# Side-chain changes in a minibinder against the acetolactate synthase small subunit

The site on the bacterial acetolactate synthase small subunit poses a problem of mixed chemistry. Its largely helical surface sets aromatic and small aliphatic side chains among glutamates, arginines and a lysine, so a binder must cover nonpolar groups while leaving nearby charges paired or solvated.

Target sequence: MNPDEFILAMLVNNEAGVLTRVSGLFARRVFNIDSLSVGVTDDPRISRITITARGDDYVKTQLVRQLEKLHDVKIVEVMPTTSTVMRELVLIKLNIAQKSRAGLMEAVAVFRAKVVDLTNDSVTLEITGERSKCNAFVEYLRPFGIAELCRTGLTAMSRGRKTLKMNAKPAQHT

Starting binder, 67 residues: EEITEEELEKAVEKEANEIIDRVIDRFNSRSGLSDEFKREFSAFVRGQKGGLRRRLRRRYRRRRRRR

A model of the two together, with the target as the first chain:
Amino acid sequence: MNPDEFILAMLVNNEAGVLTRVSGLFARRVFNIDSLSVGVTDDPRISRITITARGDDYVKTQLVRQLEKLHDVKIVEVMPTTSTVMRELVLIKLNIAQKSRAGLMEAVAVFRAKVVDLTNDSVTLEITGERSKCNAFVEYLRPFGIAELCRTGLTAMSRGRKTLKMNAKPAQHT
Amino acid sequence: EEITEEELEKAVEKEANEIIDRVIDRFNSRSGLSDEFKREFSAFVRGQKGGLRRRLRRRYRRRRRRR
Repeated sequence: MNPDEFILAMLVNNEAGVLTRVSGLFARRVFNIDSLSVGVTDDPRISRITITARGDDYVKTQLVRQLEKLHDVKIVEVMPTTSTVMRELVLIKLNIAQKSRAGLMEAVAVFRAKVVDLTNDSVTLEITGERSKCNAFVEYLRPFGIAELCRTGLTAMSRGRKTLKMNAKPAQHT
Repeated sequence: EEITEEELEKAVEKEANEIIDRVIDRFNSRSGLSDEFKREFSAFVRGQKGGLRRRLRRRYRRRRRRR
């Protein structure tokens, strides 16, 4: 894993323009977002944004501080990979080649992927899991002829009892 | 019912190992992959054996129920 890579999770108001304001901070700080996922929480007025990006510790700290100051942002936390549940969904469309079919269904079984669509000359597969699992599956599939691939990006939450939910904005940092 | 639980578990274990070995062999036979990447892939796939066995066990139990 790239040592500069980090995961942020935040709760924000579920309102127009919030995503633009959040992503704008990344653009102004010369960060590239590697992935971004957004979804409403169990409270329909609140959304959770999960971002993976790269930056050193100083820039990461400044970004968190600036995000915390946005009116729409309720809470921001860096998700340390050692204490975080992370998942991604990937859809992969393959061209079906006769010589390549032998290993496809065995890999589907091993990786616990699903066939979600099948035609005379294509198959669409779904896989969910940690990035390493999904990446290994994609790499295995390359010789079969990947016609199209899309992925959600990671969603993430802390292991154990810790949550972002119902917290006031971080009041004070030491 | 044609097979016992002992026979079912032996069949599941054998088939899981065979599938895992074939998936690993197909990946490792590719040119242009580093030895490190091949080892990482192999370790990951072998780590999936528990889930694979559960899926196979369900299949064997469906066949036994159908007879």

The binder's first helix lies against target Glu106, Glu139 and Tyr140, and the loop that follows reaches target Pro143. Its second helix crosses target residues Ala109 to Arg112 and also meets Lys133 and Ala136. All structures and binding effects are computed, not measured, and may be mistaken. Each variant changes the incumbent, meaning the best binder so far.

## 1. Position 41

The variant changes phenylalanine 41 to tyrosine in the second helix, where the original ring rests against target Phe111, Ala136 and Tyr140. Predicted binding is reduced, and the starting design stays. Tyr41 hydrogen bonds to the backbone of target Ala136 but loses both aromatic neighbors, while binder Phe44 gains contact with target Ser132. The hydrogen bond probably cannot repay the lost ring packing.

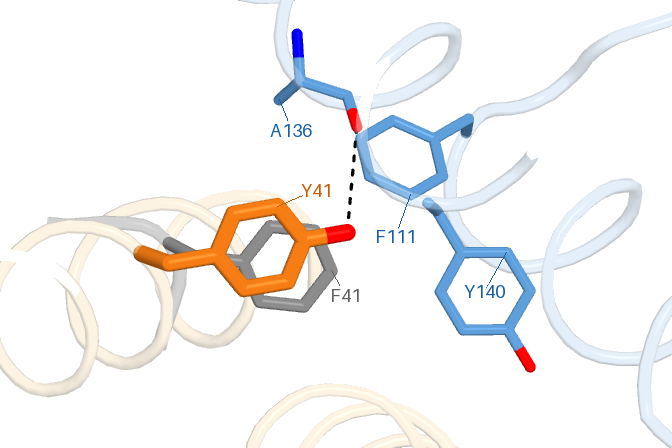
Phenylalanine 41 (gray) to tyrosine (orange), with target Phe111, Ala136 and Tyr140 in blue. Throughout, dashed lines are the polar contacts of just the one model drawn; the text goes by what most predictions agree on, which may be fewer bonds.

## 2. Positions 19 and 51

Isoleucine 19 to tyrosine, in the first helix, accompanies glycine 51 to glutamine, in the second. Ile19 touches target Glu106, and Gly51 grazes target Arg112. By the model, this variant is less likely to bind, so it is dropped. Tyr19 adds contact with target Ala109, and Gln51 hydrogen bonds to target Arg112. However, binder Arg55 leaves Ala109 and sits near Arg112, where repulsion may offset the gains. Neither change can be blamed alone.

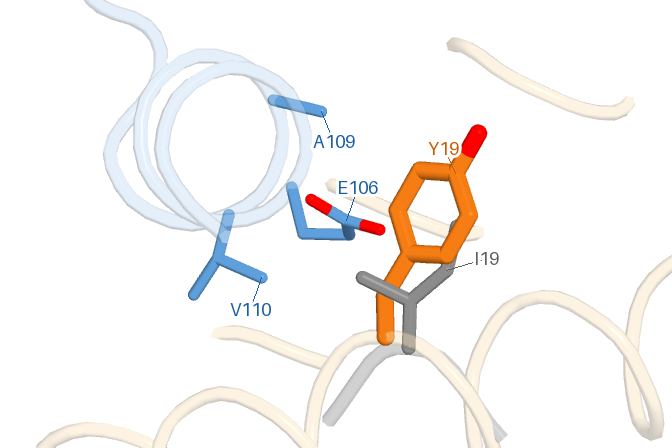
Isoleucine 19 to tyrosine, with target Glu106, Ala109 and Val110.

## 3. Positions 44 and 51

The second helix takes phenylalanine 44 to tyrosine and glycine 51 to serine. Phe44 lies against target Phe111 and Lys133, while Gly51 hardly reaches target Arg112. Predicted binding is improved, and both changes enter the incumbent. The contacts stay the same and do not explain the gain. A hydroxyl may suit the lysine's polar surroundings, or replacing glycine may steady the helix.

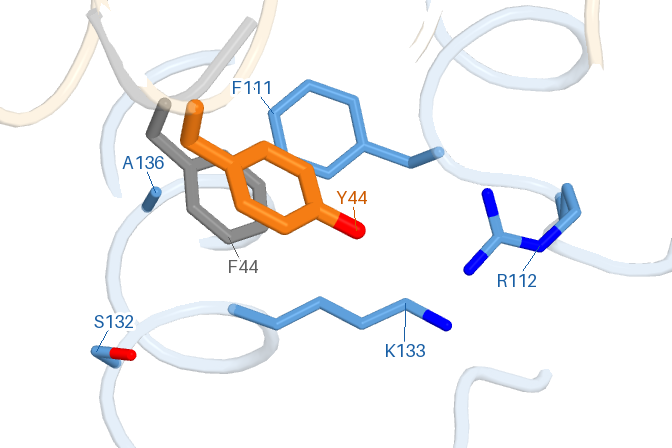
Phenylalanine 44 to tyrosine, with target Phe111, Arg112, Ser132, Lys133 and Ala136.

## 4. Positions 19 and 55

This variant combines isoleucine 19 to valine with arginine 55 to leucine. Ile19 contacts target Glu106, and Arg55, in the second helix, skims target Val108, Ala109 and Arg112. Predicted binding is essentially unchanged, and the incumbent stands. Val19 still meets target Glu106, Leu55 rests on target Ala109, and binder Ser51 settles against target Arg112. Both positions seem to tolerate these aliphatic replacements, although opposing effects could cancel.

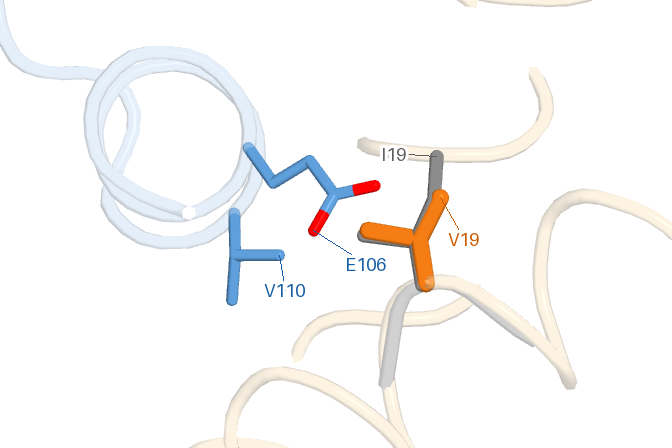
Isoleucine 19 to valine, with target Glu106 and Val110.

## 5. Positions 37 and 52

Phenylalanine 37 to tryptophan and leucine 52 to glutamate alter second-helix residues that touch target Glu139 and Ala109, respectively. The model finds the variant far less likely to bind, and it is discarded. No reliable bound arrangement emerges. The larger ring may crowd its surroundings, or the carboxylate may be poorly suited to a nonpolar contact.

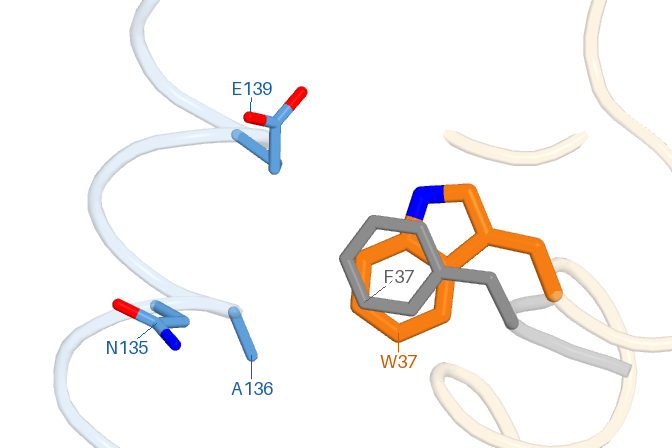
Phenylalanine 37 to tryptophan, with target Asn135, Ala136 and Glu139.

## 6. Positions 48 and 52

Glutamine 48 to alanine is paired with leucine 52 to arginine. In the second helix, Gln48 lies against target Val110 and hydrogen bonds to target Arg112, while Leu52 touches target Ala109. Predicted binding is greatly reduced, and neither change is kept. The model cannot place the binder with confidence. Removing a hydrogen bond and introducing a positive charge near Arg112 are both plausible causes.

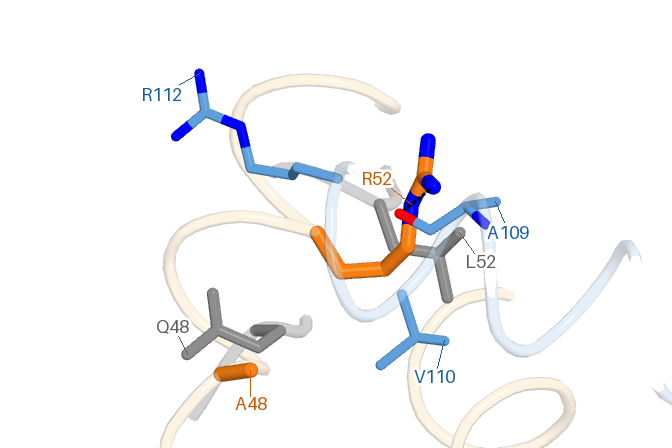
Glutamine 48 to alanine and leucine 52 to arginine, with target Ala109, Val110 and Arg112.

## 7. Position 44

Tyrosine 44 to histidine replaces the ring beside target Phe111 and Lys133. The result is much less likely to bind, by the model, so tyrosine stays. His44 retains both neighbors, but binder Gln48 loses its hydrogen bond to target Arg112. A smaller, more polar ring may support this stretch of the interface less well than phenylalanine or tyrosine does.

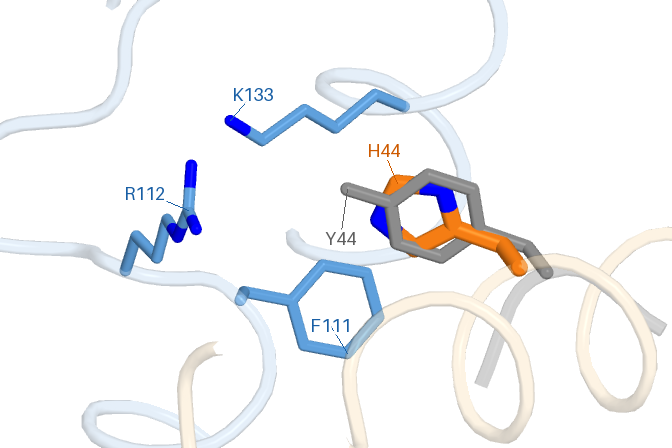
Tyrosine 44 to histidine, with target Phe111, Arg112 and Lys133.

## 8. Position 48

Glutamine 48 to valine acts alone on the residue that touches target Val110 and hydrogen bonds to target Arg112. Predicted binding is sharply reduced, and the incumbent holds. There is no dependable bound structure to inspect. Valine, like alanine, lacks glutamine's reach and its amide, which suggests that the polar link to Arg112 matters.

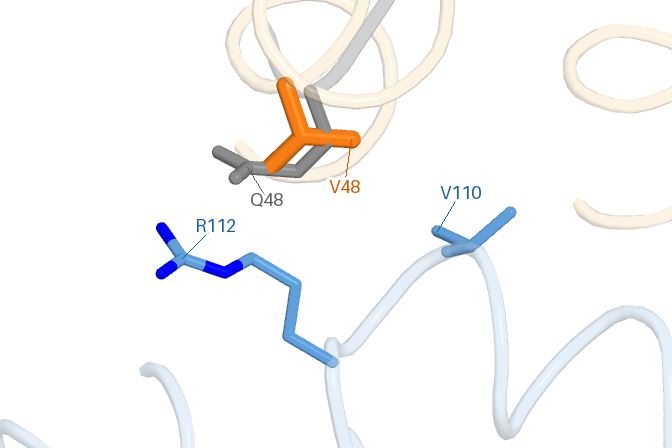
Glutamine 48 to valine, with target Val110 and Arg112.

## 9. Position 30

The loop receives arginine 30 to glutamine. Arg30 touches target Pro143 and engages target Glu139 through both a salt bridge and a hydrogen bond to its backbone. By the model, the variant is about as likely to bind, and it is not adopted. Gln30 preserves everything except the salt bridge, so that charge pair appears to contribute little.

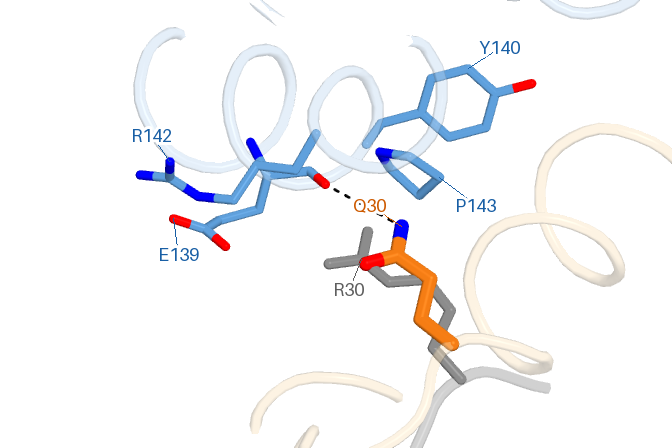
Arginine 30 to glutamine, with target Glu139, Tyr140, Arg142 and Pro143.

## 10. Positions 30 and 55

Arginine 30 to glycine comes with arginine 55 to glutamine. Arg30 engages target Glu139 and Pro143, whereas Arg55 only brushes target Val108, Ala109 and Arg112. Predicted binding is about the same, and both arginines remain in the incumbent. Gly30 makes no lasting contact, while Gln55 meets target Ala109 and hydrogen bonds to its backbone. The loop contacts may be dispensable, or the new bond may compensate for them.

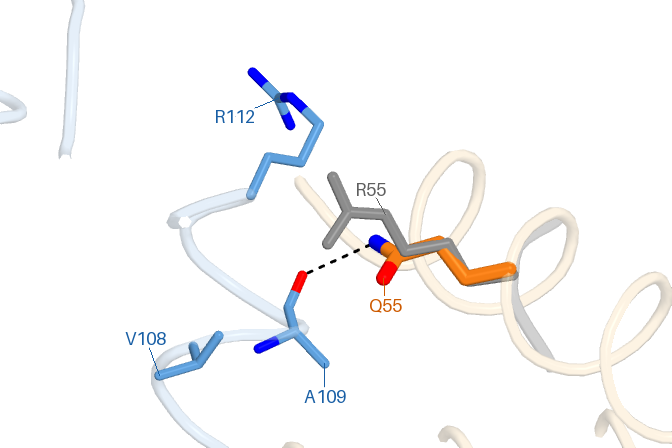
Arginine 55 to glutamine, with target Val108, Ala109 and Arg112.

## 11. Position 51

Serine 51 to glutamate changes a residue in marginal contact with target Arg112. The model rates this variant less likely to bind, and serine is retained. Glu51 lies against the arginine without forming a salt bridge. The carboxylate may therefore give up some hydration without gaining a charge partner.

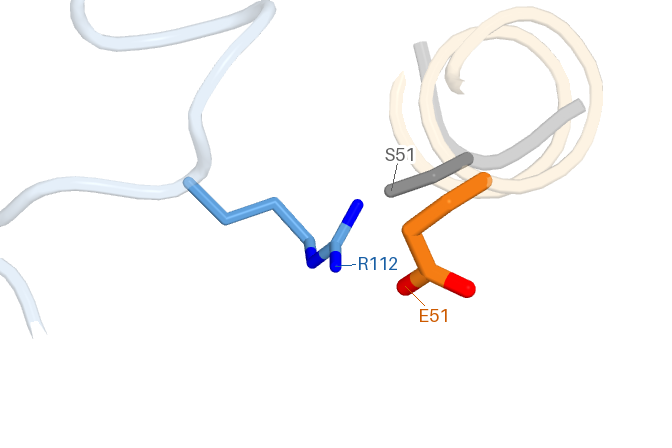
Serine 51 to glutamate, with target Arg112.

## 12. Position 27

In the first helix, phenylalanine 27 to leucine replaces a ring that contacts target Glu139 and Tyr140. This variant is more likely to bind, by the model, and becomes the incumbent. Leu27 keeps only the Tyr140 contact, so added contacts cannot explain the result. An aliphatic side chain may fit beside the target ring more comfortably.

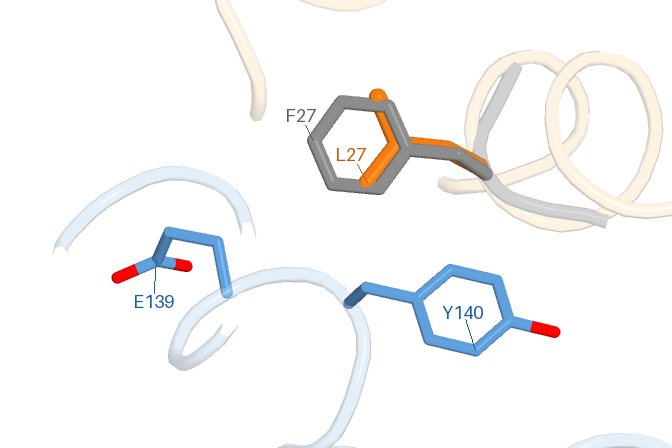
Phenylalanine 27 to leucine, with target Glu139 and Tyr140.

## 13. Positions 19 and 51

Isoleucine 19 to asparagine joins serine 51 to glutamate. Ile19 rests on target Glu106, and Ser51 grazes target Arg112. Predicted binding is greatly reduced, and the pair is dropped. Asn19 and Glu51 contact those same partners, but binder Arg26 loses its hydrogen bond to target Tyr140, and binder Arg30 its salt bridge to target Glu139. Binder Val23 gains target Ala107, while binder Arg55 trades packing against target Ala109 for a bond to its backbone and contact with Arg112. Glu51 was already unfavorable alone, and asparagine, a poor helix former, may add to the cost.

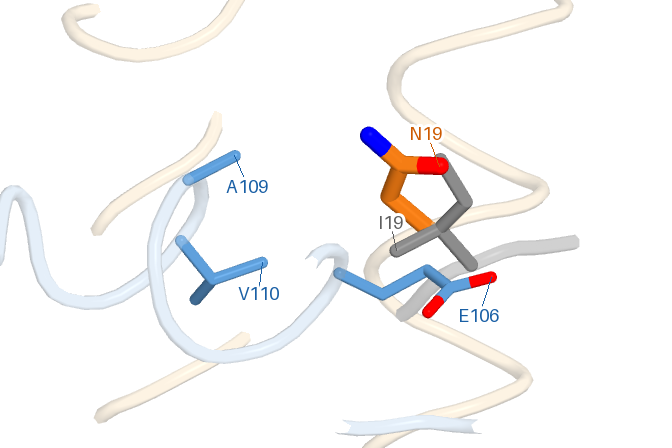
Isoleucine 19 to asparagine, with target Glu106, Ala109 and Val110.

## 14. Position 52

Leucine 52 to methionine exchanges the side chain lying against target Ala109. By the model, binding becomes far less likely, so leucine stays. The binder has no trustworthy placement, leaving no contacts to explain so large an effect. Because methionine is also nonpolar, leucine's branched shape may matter, either at the interface or within the binder's fold.

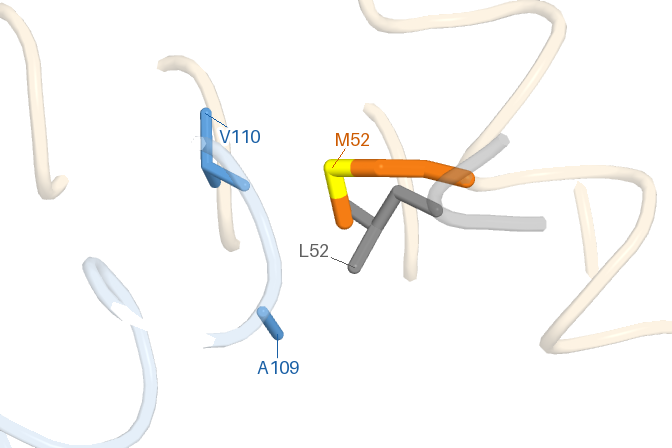
Leucine 52 to methionine, with target Ala109 and Val110.

## 15. Positions 23 and 27

The first helix takes valine 23 to leucine and leucine 27 to methionine. Both old residues touch target Tyr140, and Val23 also meets target Glu106. Predicted binding is improved, and both changes are carried forward. Leu23 additionally reaches target Ala107 and Val110, and Met27 adds target Glu139, although binder Leu52 leaves target Ala109. The longer side chains probably fill the space around Tyr140 more fully, but their contributions cannot be separated.

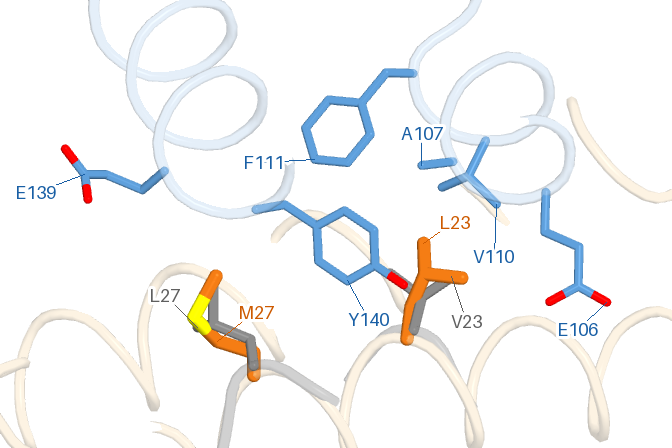
Valine 23 to leucine and leucine 27 to methionine, with target Glu106, Ala107, Val110, Phe111, Glu139 and Tyr140.

## 16. Positions 46 and 55

Arginine 46 to tyrosine and arginine 55 to glutamine both fall in the second helix. Arg46 has no persistent target contact, and Arg55 now rests on target Ala109. Predicted binding is effectively unchanged, and the incumbent stays. Tyr46 likewise finds no steady partner, while Gln55 keeps the Ala109 contact and bonds to its backbone. Once again, that bond comes with no evident net gain.

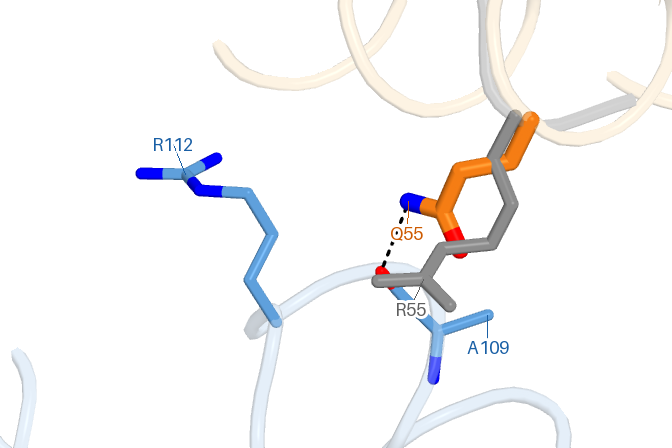
Arginine 55 to glutamine, with target Ala109 and Arg112.

## What the target wants from a binder

The best design is variant 15, which differs from the start by Leu23, Met27, Tyr44 and Ser51. Its predicted binding is greatly improved over the starting design, and its interface is modelled with confidence.

Final sequence: EEITEEELEKAVEKEANEIIDRLIDRMNSRSGLSDEFKREFSAYVRGQKGSLRRRLRRRYRRRRRRR

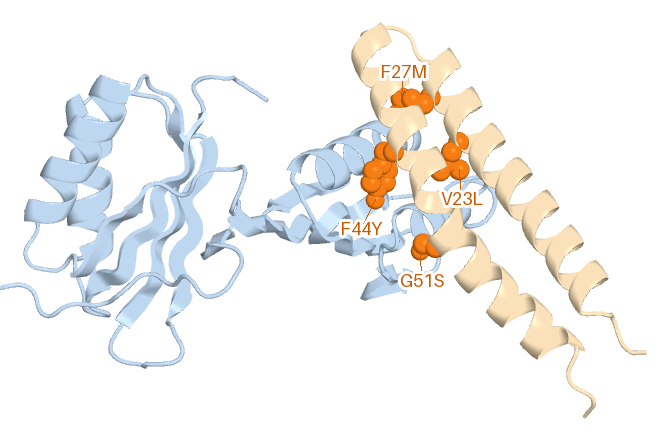
The final complex, with the target pale blue, the binder pale orange and side chains that differ from the start as orange spheres.

The predictions favor nonpolar coverage of target Val110, Phe111 and Tyr140. On the binder's first helix, this means aliphatic side chains, with Leu23 and Met27 the best pair tried. On the second, it means phenylalanine at 41, a six-membered aromatic ring at 44, glutamine at 48 to reach target Arg112, and leucine at 52, which ends up against target Val110. Binder Tyr44 and Ser51 are favored as a pair. Positions 30, 46 and 55 appear more permissive, and isoleucine or valine seems suitable at 19.

The predictions disfavor tyrosine at binder position 41, histidine at 44, short nonpolar residues at 48, glutamate at 51 and even a conservative methionine at 52. They also give little reason to add hydrogen bonds at the expense of packing, or to assume that a nearby opposite charge will form a salt bridge.